# Designing a minibinder for a putative pterin-4-alpha-carbinolamine dehydratase

Our target, a putative pterin-4-alpha-carbinolamine dehydratase: MTAQSQQKLSERKCAACSGQVEKLTAGEQLHLLDQLSEWSIENSHHLEKDYKFKNFKDALDWLNKIAEISEEENHHPDLYVGWGKVGIKIWTHKVDGLTTNDFILAAKIDQAENNKQ

Our starting binder, 74 residues long: QRYRMRVERVGPGLLRVVIEYENDDPNDPSEAALARRWRIGVLAAYEFAAEHPLPFEAVIDRAGLRDPRDLPPQ

Predicted complex (target, then binder):
Amino acid sequence: MTAQSQQKLSERKCAACSGQVEKLTAGEQLHLLDQLSEWSIENSHHLEKDYKFKNFKDALDWLNKIAEISEEENHHPDLYVGWGKVGIKIWTHKVDGLTTNDFILAAKIDQAENNKQ
Amino acid sequence: QRYRMRVERVGPGLLRVVIEYENDDPNDPSEAALARRWRIGVLAAYEFAAEHPLPFEAVIDRAGLRDPRDLPPQ
């Protein structure tokens, strides 16, 4: 194991999906989930998290922040927005399931959420 | 970047936003095309909300901005 393999998820970069991305085992998923805040794994297929806000404007602002991070990582989750609500589902379409990239994106979103404090 | 936005009323105080992508092959499966549709969907949702007083519901996925009621079950 190299020093880089012990990097915090939020400090890593998503790898290009053009080549060698591999679907994680359930054990690997649970290990990485421990580094995230309030995410769930659904059907060993995607990460999911919901956010609540007092109004529609705050929800849209958060959606836009998620979109900025997703563009920086070139990894595009499914997003939901409604009054006072944002939902996000992250998976890697190429493997129809979860890869390390999904957890990297989720960790960066968590970091952005913490910095809003 | 080319899209058209339509607004449809679906109930009292409730709007539906529909995006039509111009000069776009909706069946193009390339990652660049999918990322473009996704990005336009996010932009359209934000721009629509800035210009309209009523809230709406939307899903943004690789097909773009969509009404959750038009999505298939599960």

The site combined a helical face of the target, including Leu60, Asn64, Ala67 and Glu71, with a strand edge running from Asp78 to Gly82. The binder laid its helix against the first and paired its third strand with the second. None of these binders was made or assayed, so every structure and binding effect is a prediction.

Each mutant was compared with the parent, the best design up to that point.

## V42R, D61S and R62Q

For V42R with D61S and R62Q, predicted affinity decreased. In the parent, Val42 rested on the target's Ala67, Asp61 faced the like-charged Asp78, and Arg62 hydrogen-bonded to His93. The mutant could not be placed reliably. Crowding a long arginine against Ala67, or losing the bond to His93, may have outweighed any relief from repulsion.

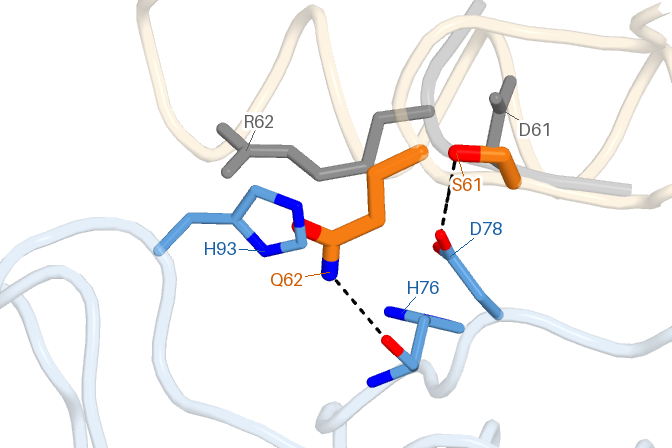
R62Q and D61S near the target's His76, Asp78 and His93, with old side chains gray, new ones orange and target residues blue. Each close-up shows one of several predicted models, with close polar atoms joined by dashes; the text goes by what most predictions agree on, which may be fewer bonds.

## Y46F and A49V

Combining Y46F with A49V gave what was expected to be a weaker binder, with an uncertain pose. On the binder's helix, Tyr46 had touched the target's Leu60 and Asn64 and hydrogen-bonded to its Asp61. Phenylalanine lacks the hydroxyl for that bond, while valine, a poorer helix former than alanine, added bulk where Ala49 had met Leu60. Either could have mattered.

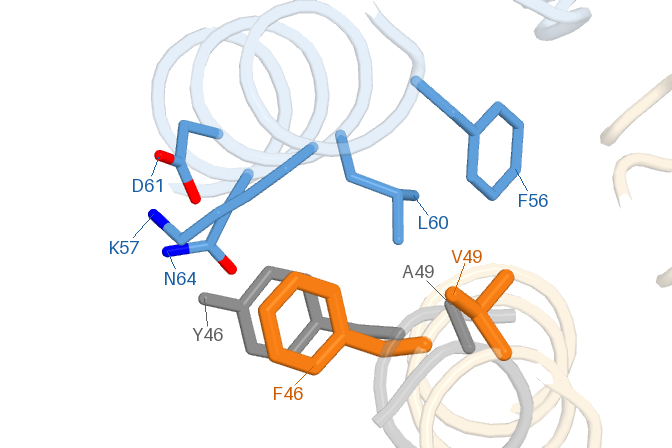
Y46F and A49V beside the target's Leu60, Asp61 and Asn64.

## A58M, D61Q and R62K

The predicted effect of A58M, D61Q and R62K was strongly negative. The binder's Ala58 had paired its backbone with the target's Val81, and methionine may have been too large there. Lysine kept the charge of Arg62 but not the flat group that could lie against the target's His93. No dependable complex emerged to test either idea.

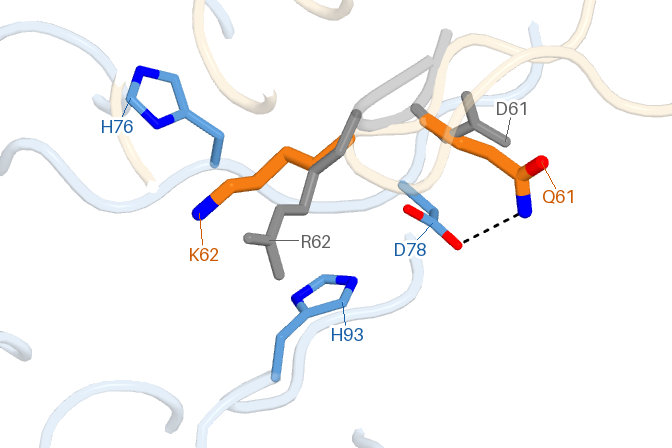
R62K and D61Q near the target's Asp78 and His93.

## W38L and E57W

With W38L and E57W, predicted affinity fell sharply, and the binding mode was unresolved. Look at what the binder's Trp38 had been doing: it spanned the target's Ala67, Ser70, Glu71, His76, Pro77 and Leu79, and hydrogen-bonded to the Pro77 backbone. Leucine offers neither that breadth nor a side-chain donor. The mutant also gave up Glu57, which had bonded to the target's Tyr80.

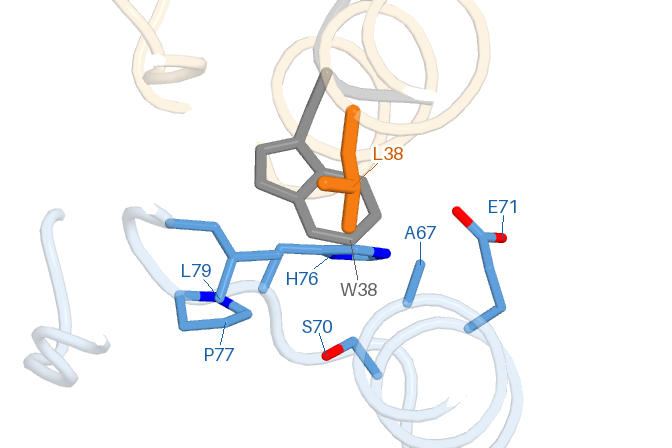
W38L among the target's Ala67, Ser70, Glu71, His76, Pro77 and Leu79.

## N23D and Y46Q

The mutant carrying N23D and Y46Q was expected to be a stronger binder, and it became the parent. Gln46 gave up the tyrosine's contacts with the target's Leu60 and Asp61 but hydrogen-bonded to Asn64. Two amides make natural partners, so this may explain the gain. Binder position 23, in a loop, had no lasting target contact either way, though its contribution was not isolated.

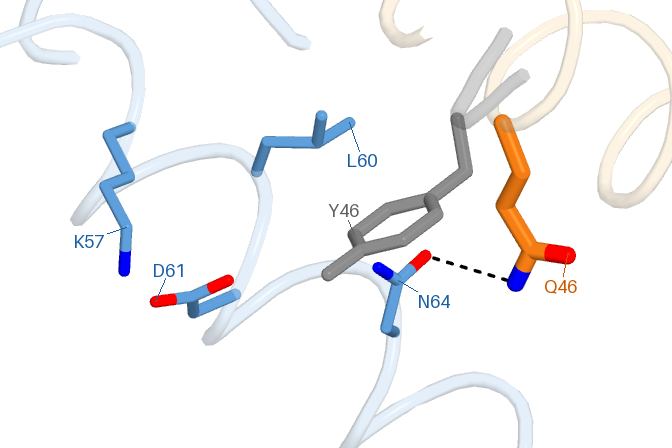
Y46Q beside the target's Leu60, Asp61 and Asn64.

## L34E, V59R and D70E

Predicted affinity increased with L34E, V59R and D70E, and all three were carried forward. The contacts did not explain why. Binder positions 34 and 70 stayed clear of the target, and Arg59, like the valine before it, only grazed the target's Leu79 and Tyr80. The binder even lost the Trp38 contact with Glu71 and the Glu57 hydrogen bond to Tyr80.

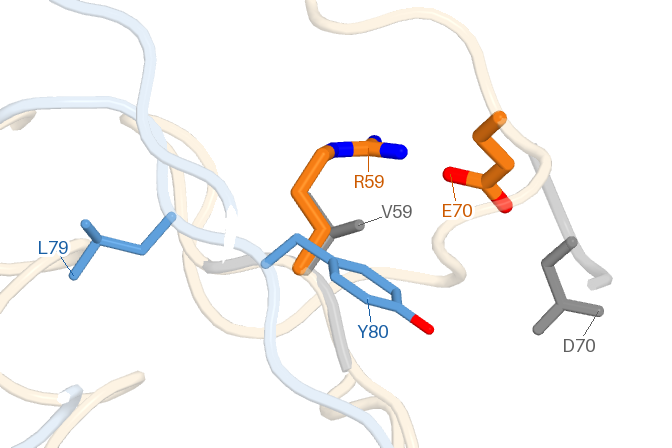
V59R and D70E, shown with the target's Leu79 and Tyr80.

## A49I, F56L and D61E

A49I, F56L and D61E together had a large negative predicted effect, leaving no trustworthy pose. The binder's Phe56 had rested against the target's own Phe56, an aromatic pairing that leucine cannot reproduce. Isoleucine added bulk where Ala49 had brushed the target's Leu60, and glutamate kept a negative charge at the position facing Asp78.

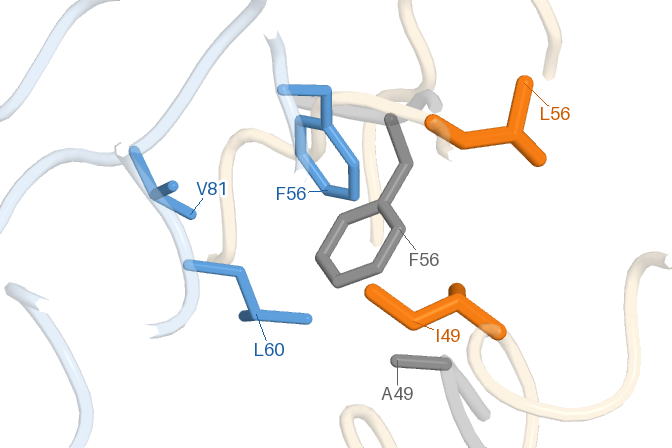
F56L and A49I laid onto the parent's pose, near the target's Phe56, Leu60 and Val81.

## A35T, W38N and R59Y

After A35T, W38N and R59Y, the design was expected to be a much weaker binder and could not be positioned with confidence. Ala35 and Arg59 had only skimmed the target, so I would suspect position 38 first. Asparagine can donate a hydrogen bond, but is probably too small to cover the surface from the target's Ala67 to Leu79.

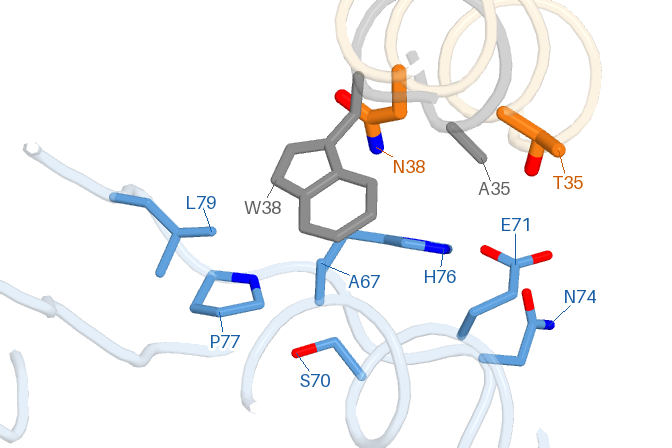
W38N and A35T laid onto the parent's pose, with the target's Ala67, His76, Pro77 and Leu79.

## W38N, R39H and E57A

When W38N came with R39H and E57A, predicted affinity dropped steeply and the pose was again unreliable. Besides the tryptophan, this mutant removed Arg39, which had formed a salt bridge with the target's Glu71. Histidine is shorter and mostly neutral, so it would be a poor stand-in. Alanine also cut away the side chain that had leaned on the target's Tyr80.

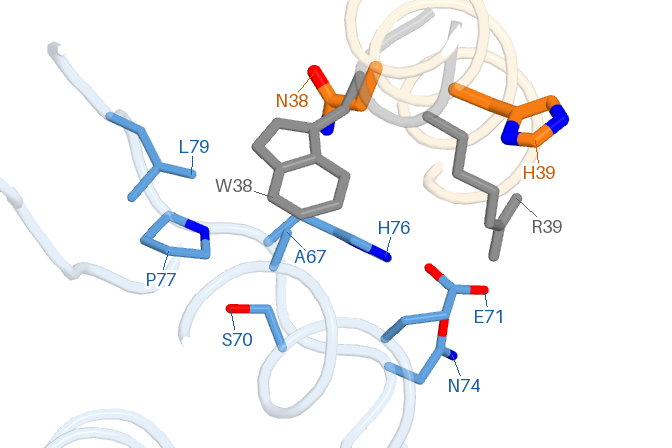
W38N and R39H laid onto the parent's pose, near the target's Ala67, Glu71 and Pro77.

## E31Q, F56Y and R62V

For E31Q, F56Y and R62V, the predicted effect was heavily negative, with no settled complex. The binder's Glu31 had made only glancing contact with the target's Cys17. More plausibly, tyrosine brought a hydroxyl into the nonpolar contact with the target's Phe56, or valine fell short of His93, which Arg62 had reached.

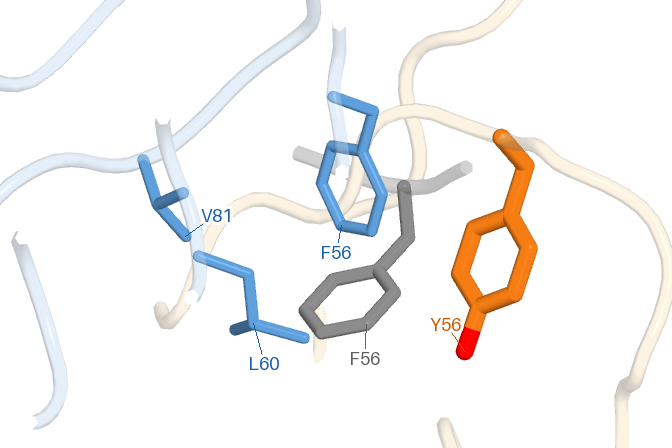
F56Y laid onto the parent's pose, beside the target's Phe56, Leu60 and Val81.

## A58E, D61Y and R62A

A much weaker binder was expected from A58E, D61Y and R62A. Glutamate put a charge on the binder's strand where it had paired with the target's hydrophobic Val81. Tyrosine brought bulk to the position beside Asp78, and alanine removed the side chain that had met His93. The pose was too uncertain to apportion the loss.

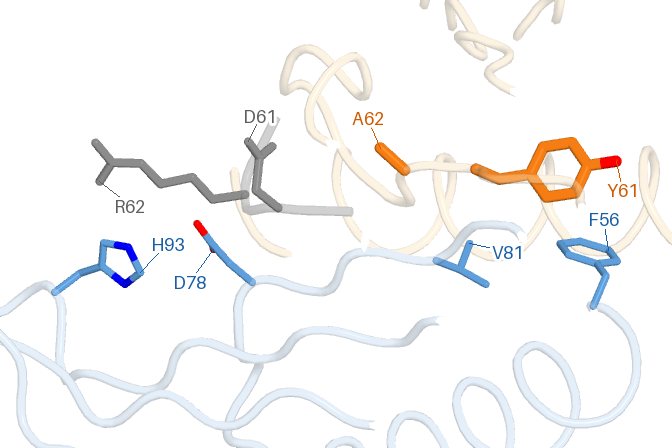
R62A and D61Y laid onto the parent's pose, with the target's Asp78 and His93.

## E57W, A58S and P68S

Predicted affinity decreased greatly with E57W, A58S and P68S, and no convincing placement was found. The binder's Glu57 and Pro68 had both touched the target's Tyr80, so that ring's surroundings changed twice over. Serine at 58 could still pair through its backbone, but its hydroxyl may have suited the neighborhood of the target's Val81 poorly.

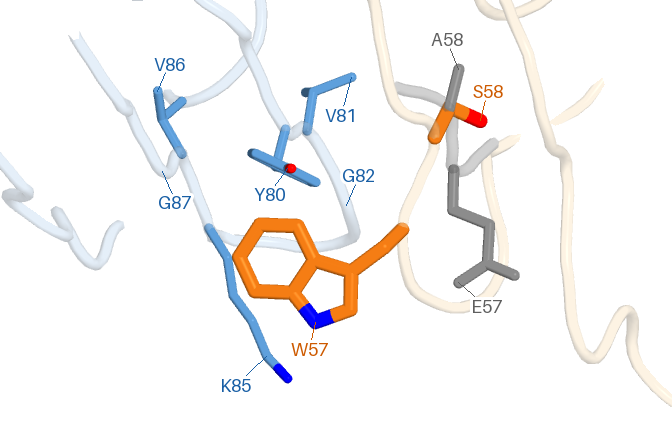
E57W and A58S near the target's Tyr80, Val81, Gly82 and Lys85.

## A58G, D61P and P68V

The predicted effect of A58G, D61P and P68V was strongly negative, although this time we had a complex to inspect. Gly58 kept the backbone bond to the target's Val81, Pro61 hardly reached Asp78, and Val68 left Tyr80. Other contacts were actually gained, including the binder's Glu57 bond to Tyr80. Perhaps flexible glycine and rigid proline, at opposite ends of the pairing segment, unsettled the strand.

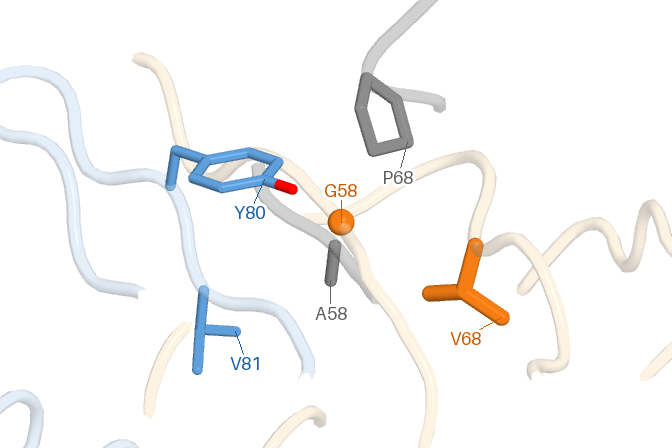
A58G and P68V, shown with the target's Tyr80 and Val81.

## V7I, F48L and P68V

With V7I, F48L and P68V, predicted affinity increased, giving us a new parent. None of the new side chains held a steady target contact, so the benefit was probably indirect. The binder's Arg59 now lay against Tyr80, which position 68 had left, and formed a salt bridge with Asp78. Its Glu57 traded Tyr80 for a salt bridge with Lys85, and Trp38 regained Glu71. Notice that P68V had now appeared in both a loss and a gain, so its companions mattered.

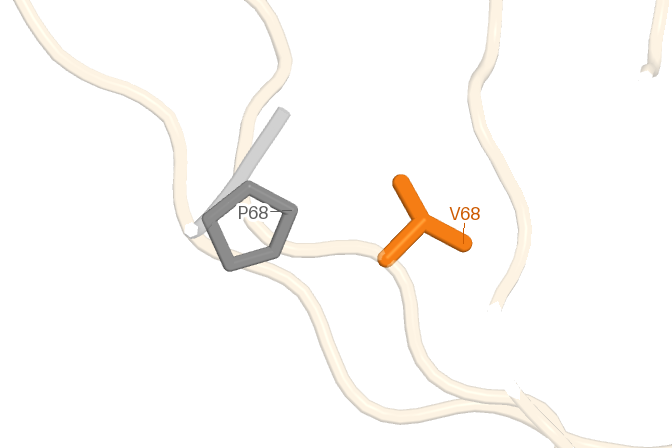
P68V with the old binder laid onto the new pose, and no target residue close enough to draw.

## V42Y and R59M

V42Y paired with R59M was expected to make a far weaker binder, and its placement was doubtful. Methionine could not keep the binder's salt bridge to the target's Asp78. Tyrosine may also have overfilled the space over Ala67, echoing the earlier arginine at position 42.

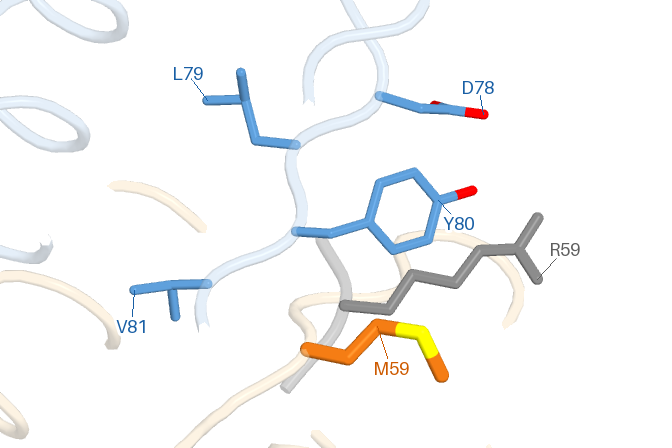
R59M beside the target's Asp78, Leu79, Tyr80 and Val81.

## I60V and D61N

I60V and D61N left predicted affinity essentially unchanged, so the parent stayed. Val60 preserved the backbone bond to the target's Leu79, and Asn61 removed the like-charge pairing with Asp78. Meanwhile the binder's Glu57 swapped Lys85 for Tyr80. Either the repulsion had cost little or the changes offset one another.

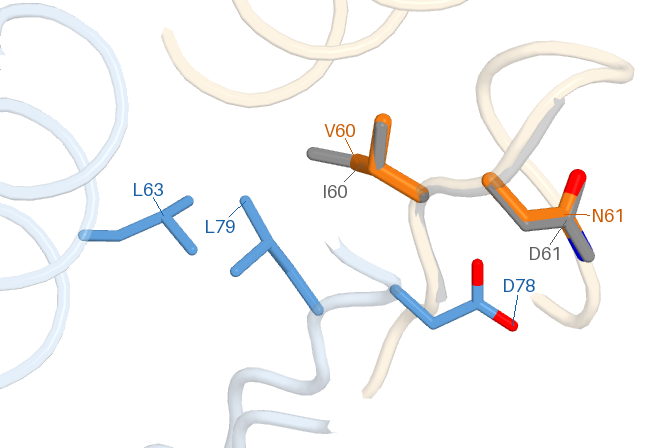
I60V and D61N near the target's Leu63, Asp78 and Leu79.

## E31D, A49E and Q74V

For E31D, A49E and Q74V, the predicted effect was negative. The binder's Asp31 still grazed Cys17 but no longer reached Lys94, and Val74 touched Trp83 as glutamine had. Glu49 contacted the target's Phe56 as well as Leu60, but setting a charge against those nonpolar side chains probably cost more than the added contact returned.

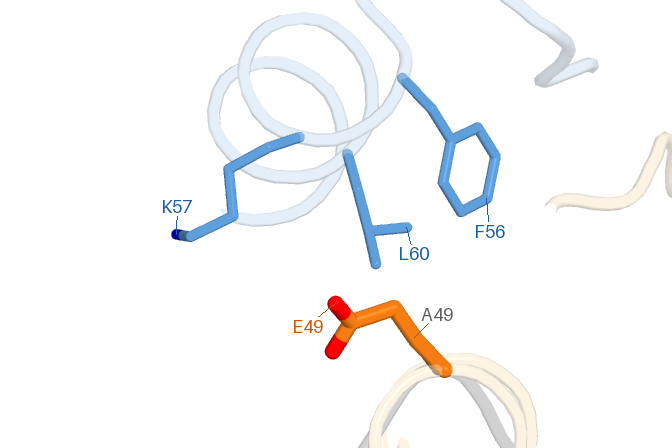
A49E beside the target's Phe56, Lys57 and Leu60.

## The final design and what the target favored

The best design overall carried V7I, N23D, L34E, Y46Q, F48L, V59R, P68V and D70E. It was expected to be a much stronger binder than the start, and its interface was modelled with confidence.

Its sequence: QRYRMRIERVGPGLLRVVIEYEDDDPNDPSEAAEARRWRIGVLAAQELAAEHPLPFEARIDRAGLRDVRELPPQ

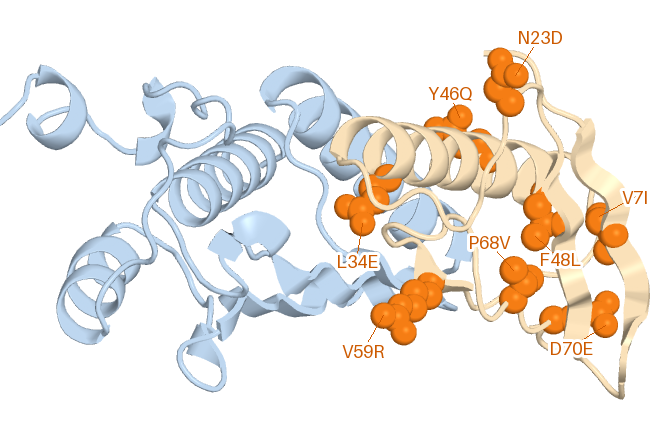
The whole final complex, with the target pale blue, the binder pale orange and side chains that differ from the start as orange spheres.

So what should we take home? Replacements always came in groups, so these preferences are inferences. On the binder's helix, the predictions favored a broad, hydrogen-bonding tryptophan at 38 by the target's Pro77, arginine at 39 for Glu71, and glutamine at 46 for Asn64. Positions 42 and 49, facing Ala67 and Leu60, appeared to want small nonpolar side chains.

Around the binder's strand, they favored backbone pairing of Ala58 with the target's Val81 and of isoleucine or valine at 60 with Leu79. Glu57 and Arg59 supplied complementary charges for the target's Lys85 and Asp78. In the binder's loops, Phe56 met the target's Phe56, Arg62 met His93, and Pro55, Leu71 and Gln74 gathered around Trp83.

The predictions argued against shrinking Trp38, adding bulk or charge at 42 and 49, and replacing Phe56, Ala58 or Arg62. Every mutant that did any of these was expected to be a weaker binder than its parent.